Client: My target is an acylphosphatase from Alphaproteobacteria: MTNTEIKTYRLIIKGKVQNVGFRHWFSDLAISLGLNGYVQNKQSKDEVEAIVQGDMQSILSITEKSKTGPHLALVEGVIPSNIISNVKYSGFIVKYENN

My starting antibody Fv is: VH: EVQLVQSGAEVKKPGESLKISCKGSGYDIANLYIGWVRQMPGKGLEWMGLIDIEEGATEYSPSFQGQVTISADKSITTAYLQWSSLKASDTAMYYCARARVGDSQSLDSWGQGTLVTVSS VL: DIVMTQTPLSSPVTLGQPASISCRSSQSFLGTTFLRFLSWLQQRPGQPPRLLIYEASKRASGVPDRFSGSGAGTDFTLKISRVEAEDVGVYYCMQSLDYPITFGGGTKVEIK

Here is the predicted structure of the unmutated complex.
């Protein structure tokens, strides 16, 4: 049986979204919604990338809430992409890349 | 700007195998998905599945899961649709179409179609 | 699976008159962010489909401004302000919000 209840989305969040507590805010929200995946800063200083895996309603919810973000963020856009993934994520993590 | 060119029409008998192709013209396979769409004679469009050209991951419509194999050769930016044993009910036009993740994910470029005729 | 229900099935239109095609989704496209997953395709007789409208309301490259898309939630509309002979064909709405990708049943536009 296919697991049609588990979806994978990529979110690109644009704006003043790095060094404003965005990744930890996002991770806490994802965990509370039962979403798995990761969030990381992009090389572009105005972008954050998240992979969220879980049910569609939770993905819709975190996407909408990401349009605001934490208090210090100034979100200019949220771009969701419906992606395919061979990876099944366990838990939600903040990833750190080359800064 | 990217063009999708499909392999030519096929006339087959039930039980035969078939692999058709969809070649993209372009330099960047990052975030490139190619999908397959069936159109039976006189009918609407049916999505069969999708493949990430770079990573090889696939998503099948439940209606086609186990009935076809979607694969890719990223070195030549080519997607394939394959049957191990054709049935007469596989007679249809087959289109490939591209989506680029990070854009609107609309099917923004379509191949010319491959007509597959399966008759005894 | 998200069901896309298209009406009418057939739309015979006098040349130069408007046409309107409706598409209803079984899943709401909540807010404006997810409208990017709603598209319209045109298939002229004997041709492959082509992208007509993306993100619910944006015209694809080379599409004349007589075509417009609108809608929100579950209800979407494609309008042709003045039908021309080259507009004959079948029009499909499409959703890519959730896999499997699904199409409406199609609306045949023809000159009466």
């Amino acid at each position: 049986m296919t697991n049609t209840e588990i979806k994978t989305y990529r979110l690109i969040i644009k704006g003043k979204v790095q060094n404003v507590g965005f990744r930890h805010w996002f991770s806490d929200l994802a965990i509370s919604l039962g979403l798995n995946g990761y969030v990381q800063n992009k090389q572009s200083k105005d972008e954050v990338e998240a992979i969220v895996q879980g049910d569609m309603q939770s993905i819709l919810s975190i996407t909408e809430k990401s349009k605001t973000g934490p208090h210090l963020a100034l979100v200019e856009g949220v771009i969701p992409s419906n992606i395919i993934s061979n990876v099944k994520y366990s838990g939600f993590i903040v990833k750190y890349e080359n800064n | 700007e990217v063009q999708l060119v499909q392999s030519g029409a096929e006339v087959k008998k039930p039980g035969e195998s078939l692999k058709i192709s969809c070649k993209g013209s372009g330099y960047d396979i990052a975030n490139l998905y190619i999908g397959w769409v069936r159109q039976m004679p006189g009918k609407g469009l049916e999505w069969m599945g999708l493949i990430d050209i770079e990573e090889g991951a696939t998503e099948y419509s439940p209606s086609f899961q186990g009935q076809v194999t979607i694969s890719a050769d990223k070195s030549i930016t080519t997607a394939y649709l394959q049957w191990s044993s054709l049935k007469a009910s596989d007679t249809a036009m087959y289109y490939c179409a591209r989506a680029r993740v990070g854009d609107s994910q609309s099917l923004d470029s379509w191949g010319q179609g491959t007509l597959v005729t399966v008759s005894s | 699976d998200i069901v896309m229900t298209q009406t009418p099935l057939s739309s015979p239109v006098t040349l130069g008159q408007p046409a309107s095609i409706s598409c209803r989704s079984s899943q709401s496209f909540l807010g404006t962010t997810f409208l990017r997953f709603l598209s319209w395709l045109q298939q002229r007789p004997g041709q492959p489909p082509r992208l007509l409208i993306y993100e619910a309301s944006k015209r694809a490259s080379g599409v004349p401004d007589r075509f417009s898309g609108s809608g929100a939630g579950t209800d979407f509309t494609l309008k042709i302000s003045r039908v021309e002979a080259e507009d004959v064909g079948v029009y499909y709405c499409m959703q890519s919000l959730d896999y499997p990708i699904t199409f409406g049943g199609g609306t045949k536009v023809e000159i009466k």

How does it sit?

Consultant: Every structure and binding effect here is computed, not measured. With each chain numbered sequentially, the antibody lies along the target's strand and loop from Pro80 to Ile84. Heavy-chain Tyr33, Ala57 and Glu59 surround target Ile84. The first light-chain binding loop covers target Pro80 and a neighbouring helix, while the third hydrogen-bonds to target Asn82 and forms a salt bridge with Lys7.

Client: Take light-chain p.Thr32Asp + p.Thr33Ile + p.Arg36Leu. Thr32 grazes target Lys67, Thr33 hydrogen-bonds to it, and Arg36 bonds to target Pro80's backbone. Is the predicted effect on affinity positive, negative or null?

Consultant: About null, so the starting design stays. Both hydrogen bonds go, but light-chain Ile33 rests against target Leu60, Thr63 and Pro80, taking over helix contacts from light-chain Phe34. Hydrophobic packing may offset the lost bonds.

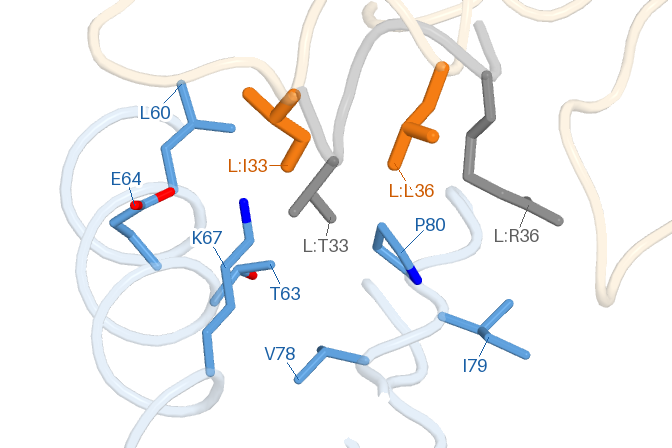
Light-chain p.Thr33Ile + p.Arg36Leu near target Leu60, Thr63, Lys67 and Pro80, with old side chains gray, new ones orange and target residues blue. The close-ups each come from a single predicted structure, whose polar contacts are dashed; only those that persist from model to model count as bonds in the text.

Client: Consider heavy-chain p.Thr58Arg with light-chain p.Phe34Met + p.Leu97Ala. Thr58 brushes target Ile84, Phe34 covers target Leu60, Thr63 and Pro80, and Leu97's backbone bonds to target Tyr9 and Asn82. Which direction does predicted binding move?

Consultant: Nowhere much, so nothing is kept. Light-chain Met34 has no lasting contact, suggesting the ring is dispensable here. Light-chain Ala97 retains both bonds, which use only its backbone.

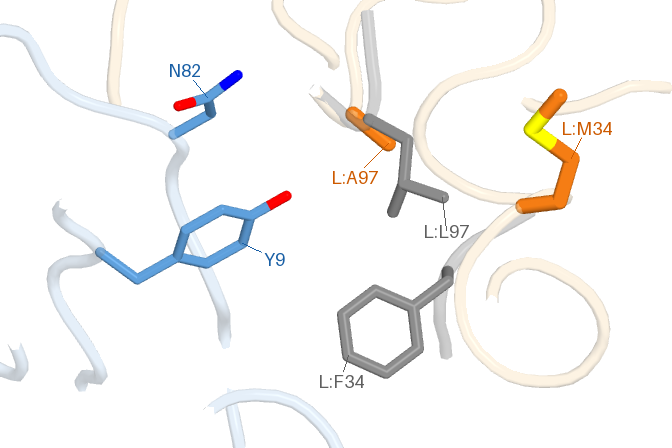
Light-chain p.Phe34Met + p.Leu97Ala with target Tyr9 and Asn82, the old binder overlaid on the new pose.

Client: Is heavy-chain p.Gln105Leu with light-chain p.Arg36Gln + p.Asp98Glu predicted to strengthen or weaken binding? The old residues bond to target Asn82, Pro80 and Lys7, respectively.

Consultant: Predicted to weaken it. Light-chain Gln36 preserves its bond, but light-chain Glu98 loses the salt bridge, and heavy-chain Leu105 and Gly102 lose their hydrogen bonds. Glutamate's extra carbon may misplace the charge, though no swap is isolated.

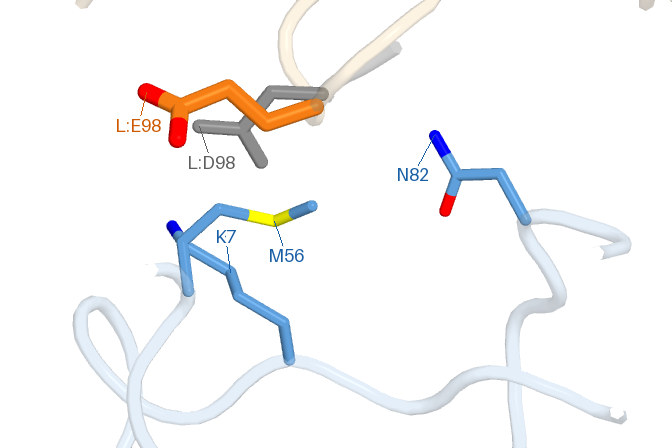
Light-chain p.Asp98Glu near target Lys7, Met56 and Asn82.

Client: Would you expect heavy-chain p.Gln105Ile with light-chain p.Phe34Ala + p.Tyr99Thr to loosen the hold? Gln105 and Tyr99 bond to target Asn82's backbone, and Phe34 lies against the target helix.

Consultant: Yes, the predicted hold loosens greatly, and no reliable pose emerges. Threonine may be too short to replace tyrosine across target Asn82 and Ile84.

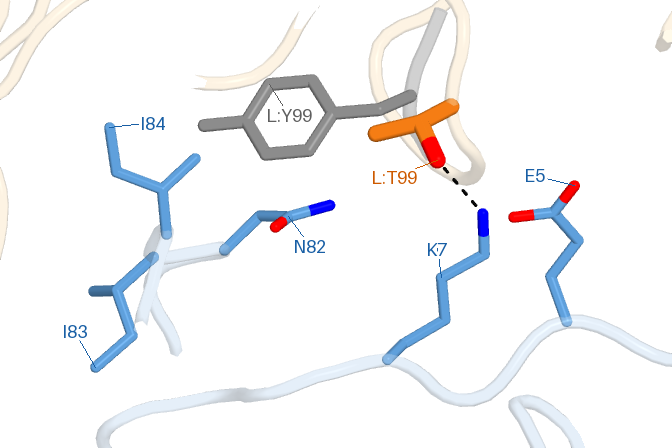
Light-chain p.Tyr99Thr near target Lys7, Asn82 and Ile84.

Client: I need something at least as good as the best design so far. Does heavy-chain p.Asp52Gly with light-chain p.Leu30Ile + p.Ser96Gly clear that bar? Asp52 skims target Ile84, Leu30 meets target Leu60, and Ser96's backbone bonds to target Asn82.

Consultant: No, predicted binding falls far short. The pose is too uncertain for contacts to explain why, though two new glycines might make the loops floppier.

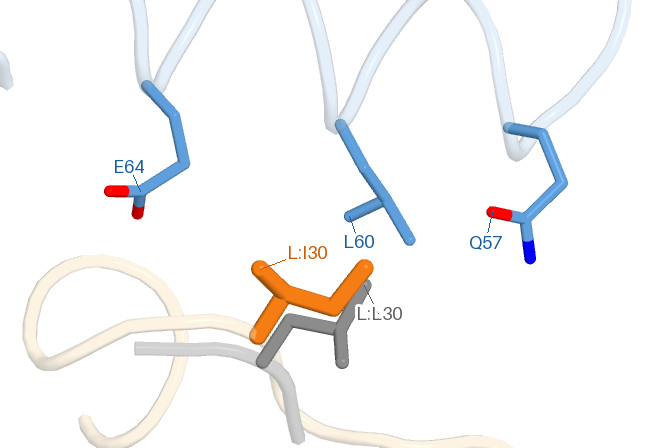
Light-chain p.Leu30Ile near target Gln57, Leu60 and Glu64.

Client: Heavy-chain p.Ala57Thr + p.Glu59Gln with light-chain p.Asp98Tyr changes two residues touching target Ile84 and the partner of target Lys7. Positive, negative or null?

Consultant: Strongly negative for predicted affinity, with no trustworthy pose. Tyrosine cannot form the salt bridge, and branched threonine might crowd target Ile84.

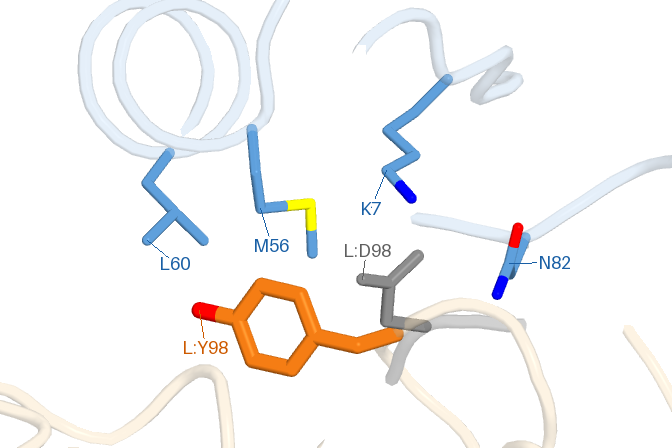
Light-chain p.Asp98Tyr overlaid on the earlier pose, near target Lys7, Met56 and Asn82.

Client: Which way does binding go with heavy-chain p.Asn31Trp + p.Tyr33Leu + p.Ile51Val? Asn31 bonds to target Arg10, Tyr33 covers target Ile83 and Ile84, and Ile51 just reaches the latter.

Consultant: Sharply downward in the prediction, leaving the placement uncertain. One possible cause is that leucine lacks both tyrosine's ring and the hydroxyl that bonds to target Ile84's backbone.

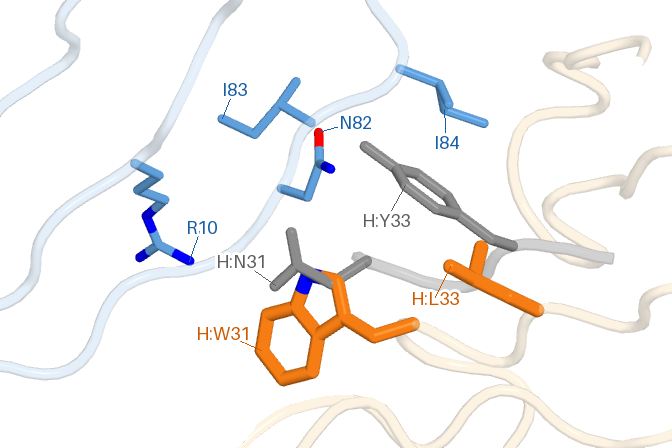
Heavy-chain p.Asn31Trp + p.Tyr33Leu near target Arg10, Ile83 and Ile84.

Client: Should heavy-chain p.Gly102Leu with light-chain p.Arg36Ser + p.Phe37Trp strengthen or weaken binding? Gly102's backbone bonds to target Ser81, while Arg36 and Phe37 press on target Pro80.

Consultant: This mutant is predicted to weaken it greatly. Light-chain Trp37 keeps its packing, but light-chain Ser36 and Thr33 disengage, and light-chain Ser96 loses its bond. Heavy-chain Leu102 makes only glancing contact, with neighbouring Val101 taking over its bond. Thinner coverage of target Pro80 may contribute.

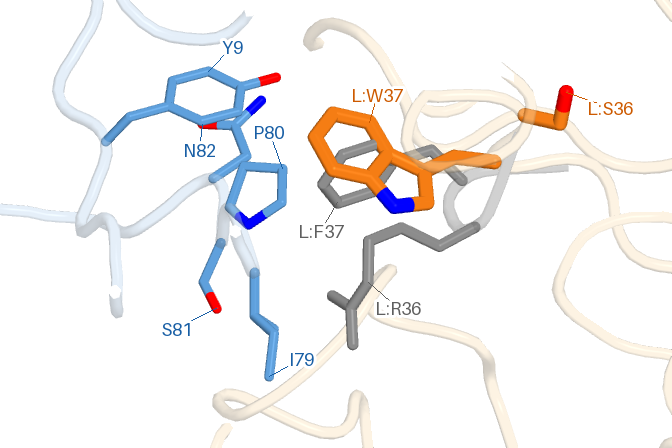
Light-chain p.Arg36Ser + p.Phe37Trp near target Tyr9, Pro80 and Ser81.

Client: Would heavy-chain p.Gly102Tyr with light-chain p.Leu38Ile + p.Ser96Thr loosen the hold? Gly102 and Ser96 make backbone bonds to target Ser81 and Asn82, respectively; Leu38 has no regular contact.

Consultant: No, the predicted hold tightens, making this the best design so far. Heavy-chain Tyr102 lies against target Arg10 and Ile83, and heavy-chain Val101 bonds to target Ser81. An aromatic ring suits both arginine's flat charged group and isoleucine's hydrocarbon. That may outweigh the bonds lost at heavy-chain Tyr33 and Gln105 and light-chain Thr96, although the swaps come together.

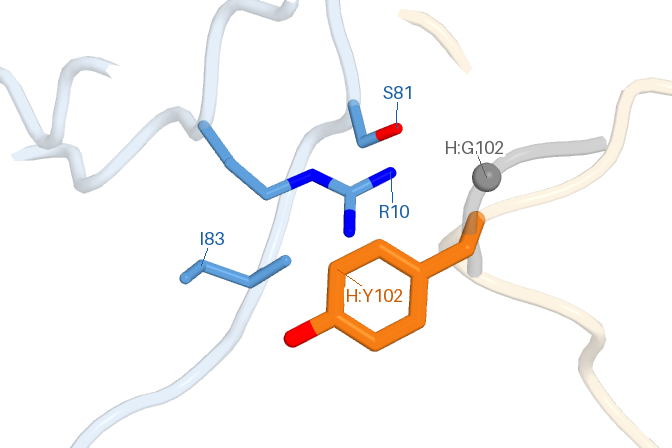
Heavy-chain p.Gly102Tyr near target Arg10, Ser81 and Ile83.

Client: Does adding heavy-chain p.Ile51Gly with light-chain p.Phe34Met + p.Tyr99Gln clear that new bar? Ile51 grazes target Ile84, Phe34 touches the target helix, and Tyr99 engages target Lys7, Asn82 and Ile84.

Consultant: No, it is predicted to fall far below, without a dependable pose. Light-chain Met34 is tolerated in an earlier mutant, so suspicion falls on the missing tyrosine ring or a destabilizing glycine.

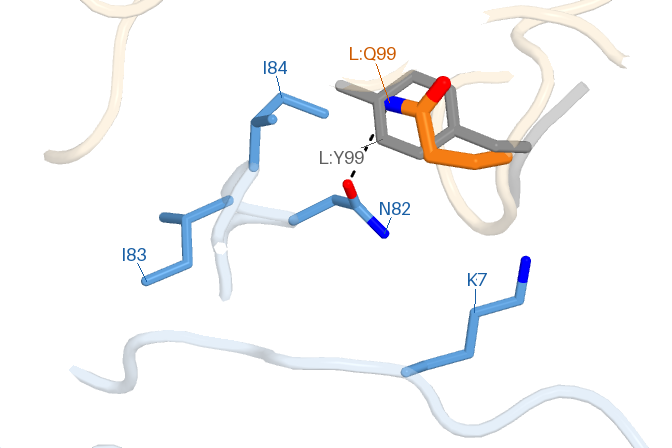
Light-chain p.Tyr99Gln near target Lys7, Asn82 and Ile84.

Client: Heavy-chain p.Ala99Gln + p.Gln105Asp with light-chain p.Ile101Val replaces residues that currently lack stable target contacts. Is the effect positive, negative or null?

Consultant: Positive for predicted affinity, and all three swaps carry forward. Heavy-chain Asp105 only brushes target Asn82, but heavy-chain Tyr33 regains its contact with target Ile83 and its bond to Ile84, and light-chain Phe37 returns to target Tyr9. The benefit may be indirect, through loop positioning.

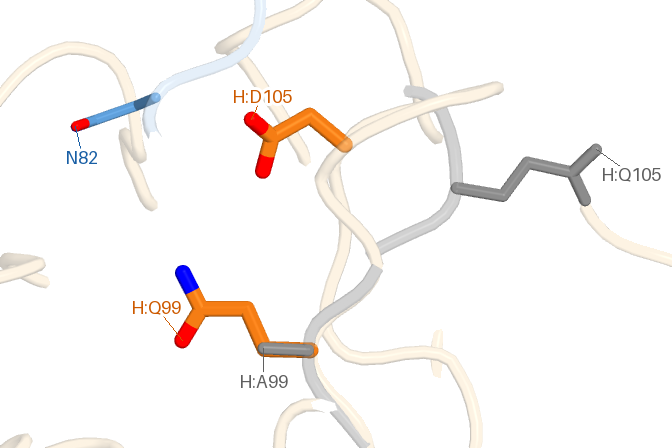
Heavy-chain p.Ala99Gln + p.Gln105Asp with target Asn82, the old binder overlaid on the new pose.

Client: Where does binding move with heavy-chain p.Tyr33Phe and light-chain p.Thr96Val + p.Tyr99Arg? Both tyrosines touch target Ile84 and bond to the target backbone; Thr96's backbone now bonds to target Asn82.

Consultant: Steeply downward, as modelled. Light-chain Arg99 bonds to target Asn82 and Ile83 but leaves Ile84, as do heavy-chain Asp52 and Ala57. Heavy-chain Phe33 and light-chain Val96 lose their bonds. New polar contacts apparently cannot repay these losses.

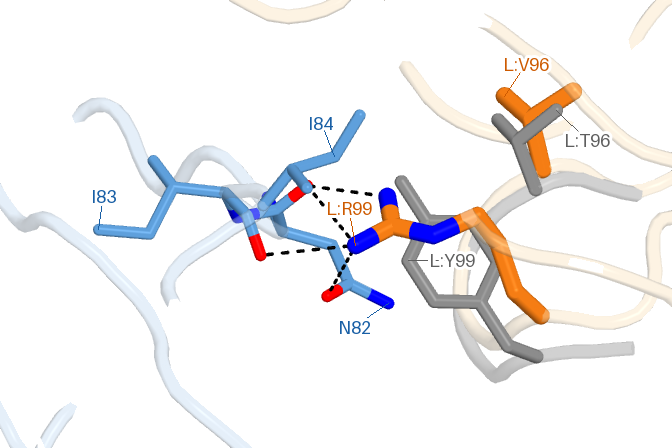
Light-chain p.Thr96Val + p.Tyr99Arg near target Asn82, Ile83 and Ile84.

Client: Is heavy-chain p.Arg100Lys with light-chain p.Arg36Tyr + p.Thr96Asn expected to strengthen or weaken binding? Arg100 has no settled target contact, Arg36 bonds to target Pro80, and Thr96 to target Asn82.

Consultant: Expected to weaken it substantially. Both bonds disappear and the antibody shifts, with light-chain Tyr36 against target Lys67 and Pro80, and heavy-chain Tyr102 moving from target Ile83 to Ile12. The bulky new ring may force that rearrangement.

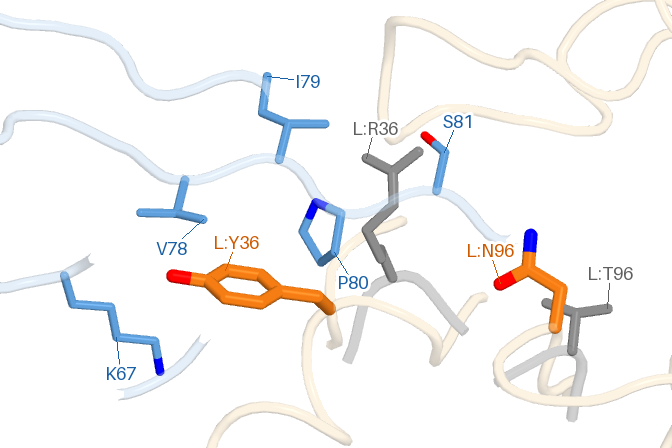
Light-chain p.Arg36Tyr + p.Thr96Asn with target Lys67, Pro80 and Ser81.

Client: Would you expect heavy-chain p.Leu50Gln with light-chain p.Gln27Leu + p.Thr33Gly to loosen the grip? Leu50 touches target Ile84, Gln27 skims the target helix, and Thr33 contacts target Lys67 and Pro80.

Consultant: Yes, the computed grip is much looser. Light-chain Gly33 hardly reaches target Lys67. Heavy-chain Gln50 still meets target Ile84, but heavy-chain Asp52 no longer does. Removing threonine's side chain and putting an amide beside a hydrophobic residue could both hurt.

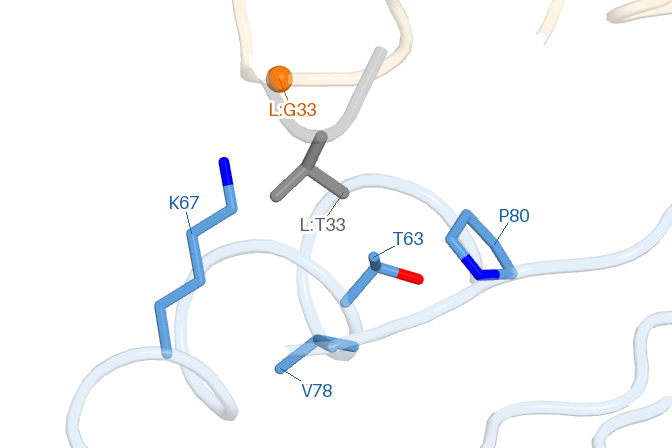
Light-chain p.Thr33Gly near target Thr63, Lys67 and Pro80.

Client: Does heavy-chain p.Ile53Pro with light-chain p.Leu30Gly + p.Gly31Lys at least match the best design so far? Ile53 has no persistent target contact, and the other two graze target Lys67.

Consultant: Yes, it is predicted to surpass it, and takes its place. None of the new residues holds the target, but light-chain Thr32 now bonds to target Lys67 and light-chain Phe34 meets target Pro80. Proline and glycine may help by reshaping the loops.

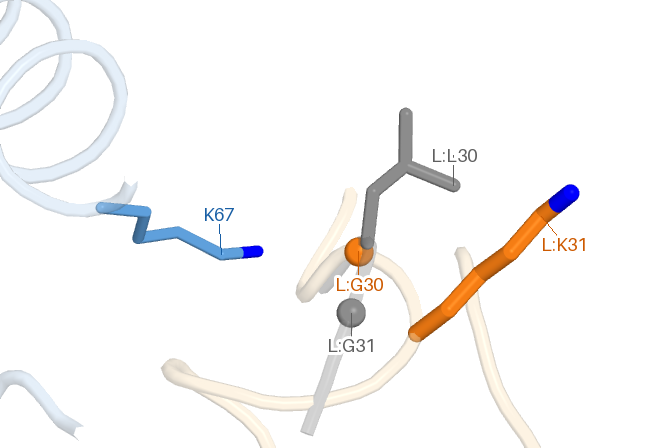
Light-chain p.Leu30Gly + p.Gly31Lys near target Lys67.

Client: Take heavy-chain p.Asp52Ser + p.Ser104Asp with light-chain p.Val101Ile. Only Asp52 consistently touches the target, at Ile84. Positive, negative or null?

Consultant: Essentially null in the prediction, so these swaps are left out. Heavy-chain Ser52 still meets target Ile84, suggesting that contact needs no charge.

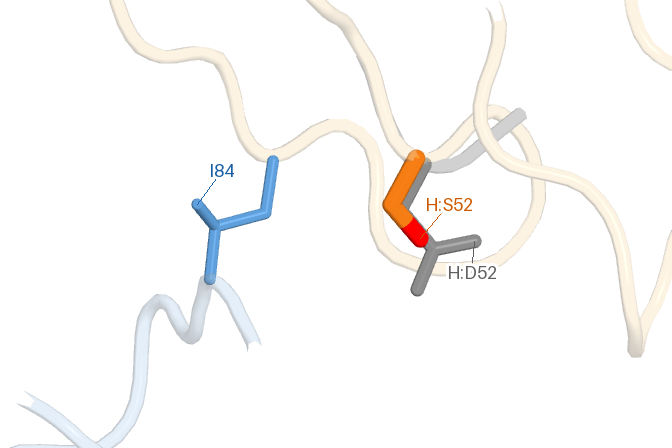
Heavy-chain p.Asp52Ser beside target Ile84.

Client: Which direction does binding take with heavy-chain p.Thr58Ile and light-chain p.Thr32Asp + p.Thr96Asn? Thr58 brushes target Ile84, Thr32 bonds to target Lys67, and Thr96 to target Asn82.

Consultant: Predicted binding stays about flat, and the design is unchanged. Light-chain Asp32 forms a salt bridge with target Lys67, perhaps offset by contacts lost at heavy-chain Leu50 and Val101. Light-chain Asn96 keeps its backbone bond, so it probably does not explain the earlier drop alone.

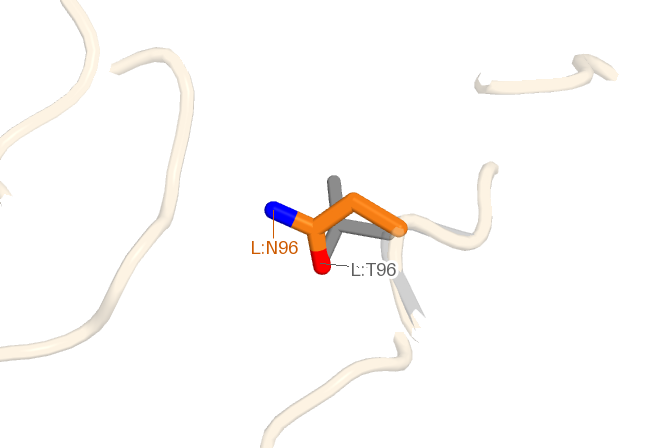
Light-chain p.Thr96Asn, with no target residue near enough to draw.

Client: Which design comes out best overall?

Consultant: The one carrying heavy-chain p.Ile53Pro + p.Ala99Gln + p.Gly102Tyr + p.Gln105Asp and light-chain p.Leu30Gly + p.Gly31Lys + p.Leu38Ile + p.Ser96Thr + p.Ile101Val. It is predicted to bind far better than the start, with a confidently modelled interface.

Its sequence is: VH: EVQLVQSGAEVKKPGESLKISCKGSGYDIANLYIGWVRQMPGKGLEWMGLIDPEEGATEYSPSFQGQVTISADKSITTAYLQWSSLKASDTAMYYCARQRVYDSDSLDSWGQGTLVTVSS VL: DIVMTQTPLSSPVTLGQPASISCRSSQSFGKTTFLRFISWLQQRPGQPPRLLIYEASKRASGVPDRFSGSGAGTDFTLKISRVEAEDVGVYYCMQTLDYPVTFGGGTKVEIK

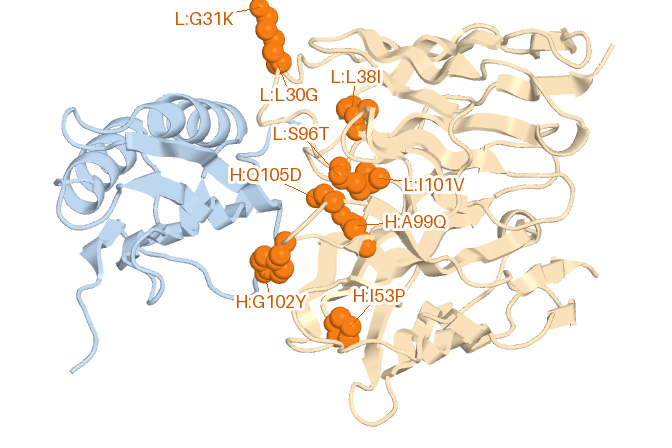
The whole final complex, target pale blue and binder pale orange, with side chains that differ from the start as orange spheres.

Client: What does this target want from a binder?

Consultant: The predictions favor enclosing target Pro80 and Ile84 while hydrogen-bonding along the backbone between them. Because the swaps come in groups, individual preferences are inferences.

Tyrosine appears to suit heavy-chain 33 and light-chain 99, combining a ring against target Ile84 with hydrogen bonding, and heavy-chain 102, against target Arg10 and Ile83. Hydrophobic heavy-chain Leu50 and small Ala57 help enclose target Ile84. On the light chain, Thr33, Arg36 and aromatic Phe37 cover target Pro80, short acidic Asp98 pairs with target Lys7, and a small polar residue at 32 meets target Lys67. Light-chain 96 and 97 bond through their backbones and tolerate some variety.

Swaps without direct contacts are worth exploring, while an added salt bridge or hydrogen bond guarantees nothing. The predictions disfavor mutants that replace heavy-chain Tyr33 or light-chain Tyr99, break the salt bridge to target Lys7, or strip packing from target Pro80 and Ile84.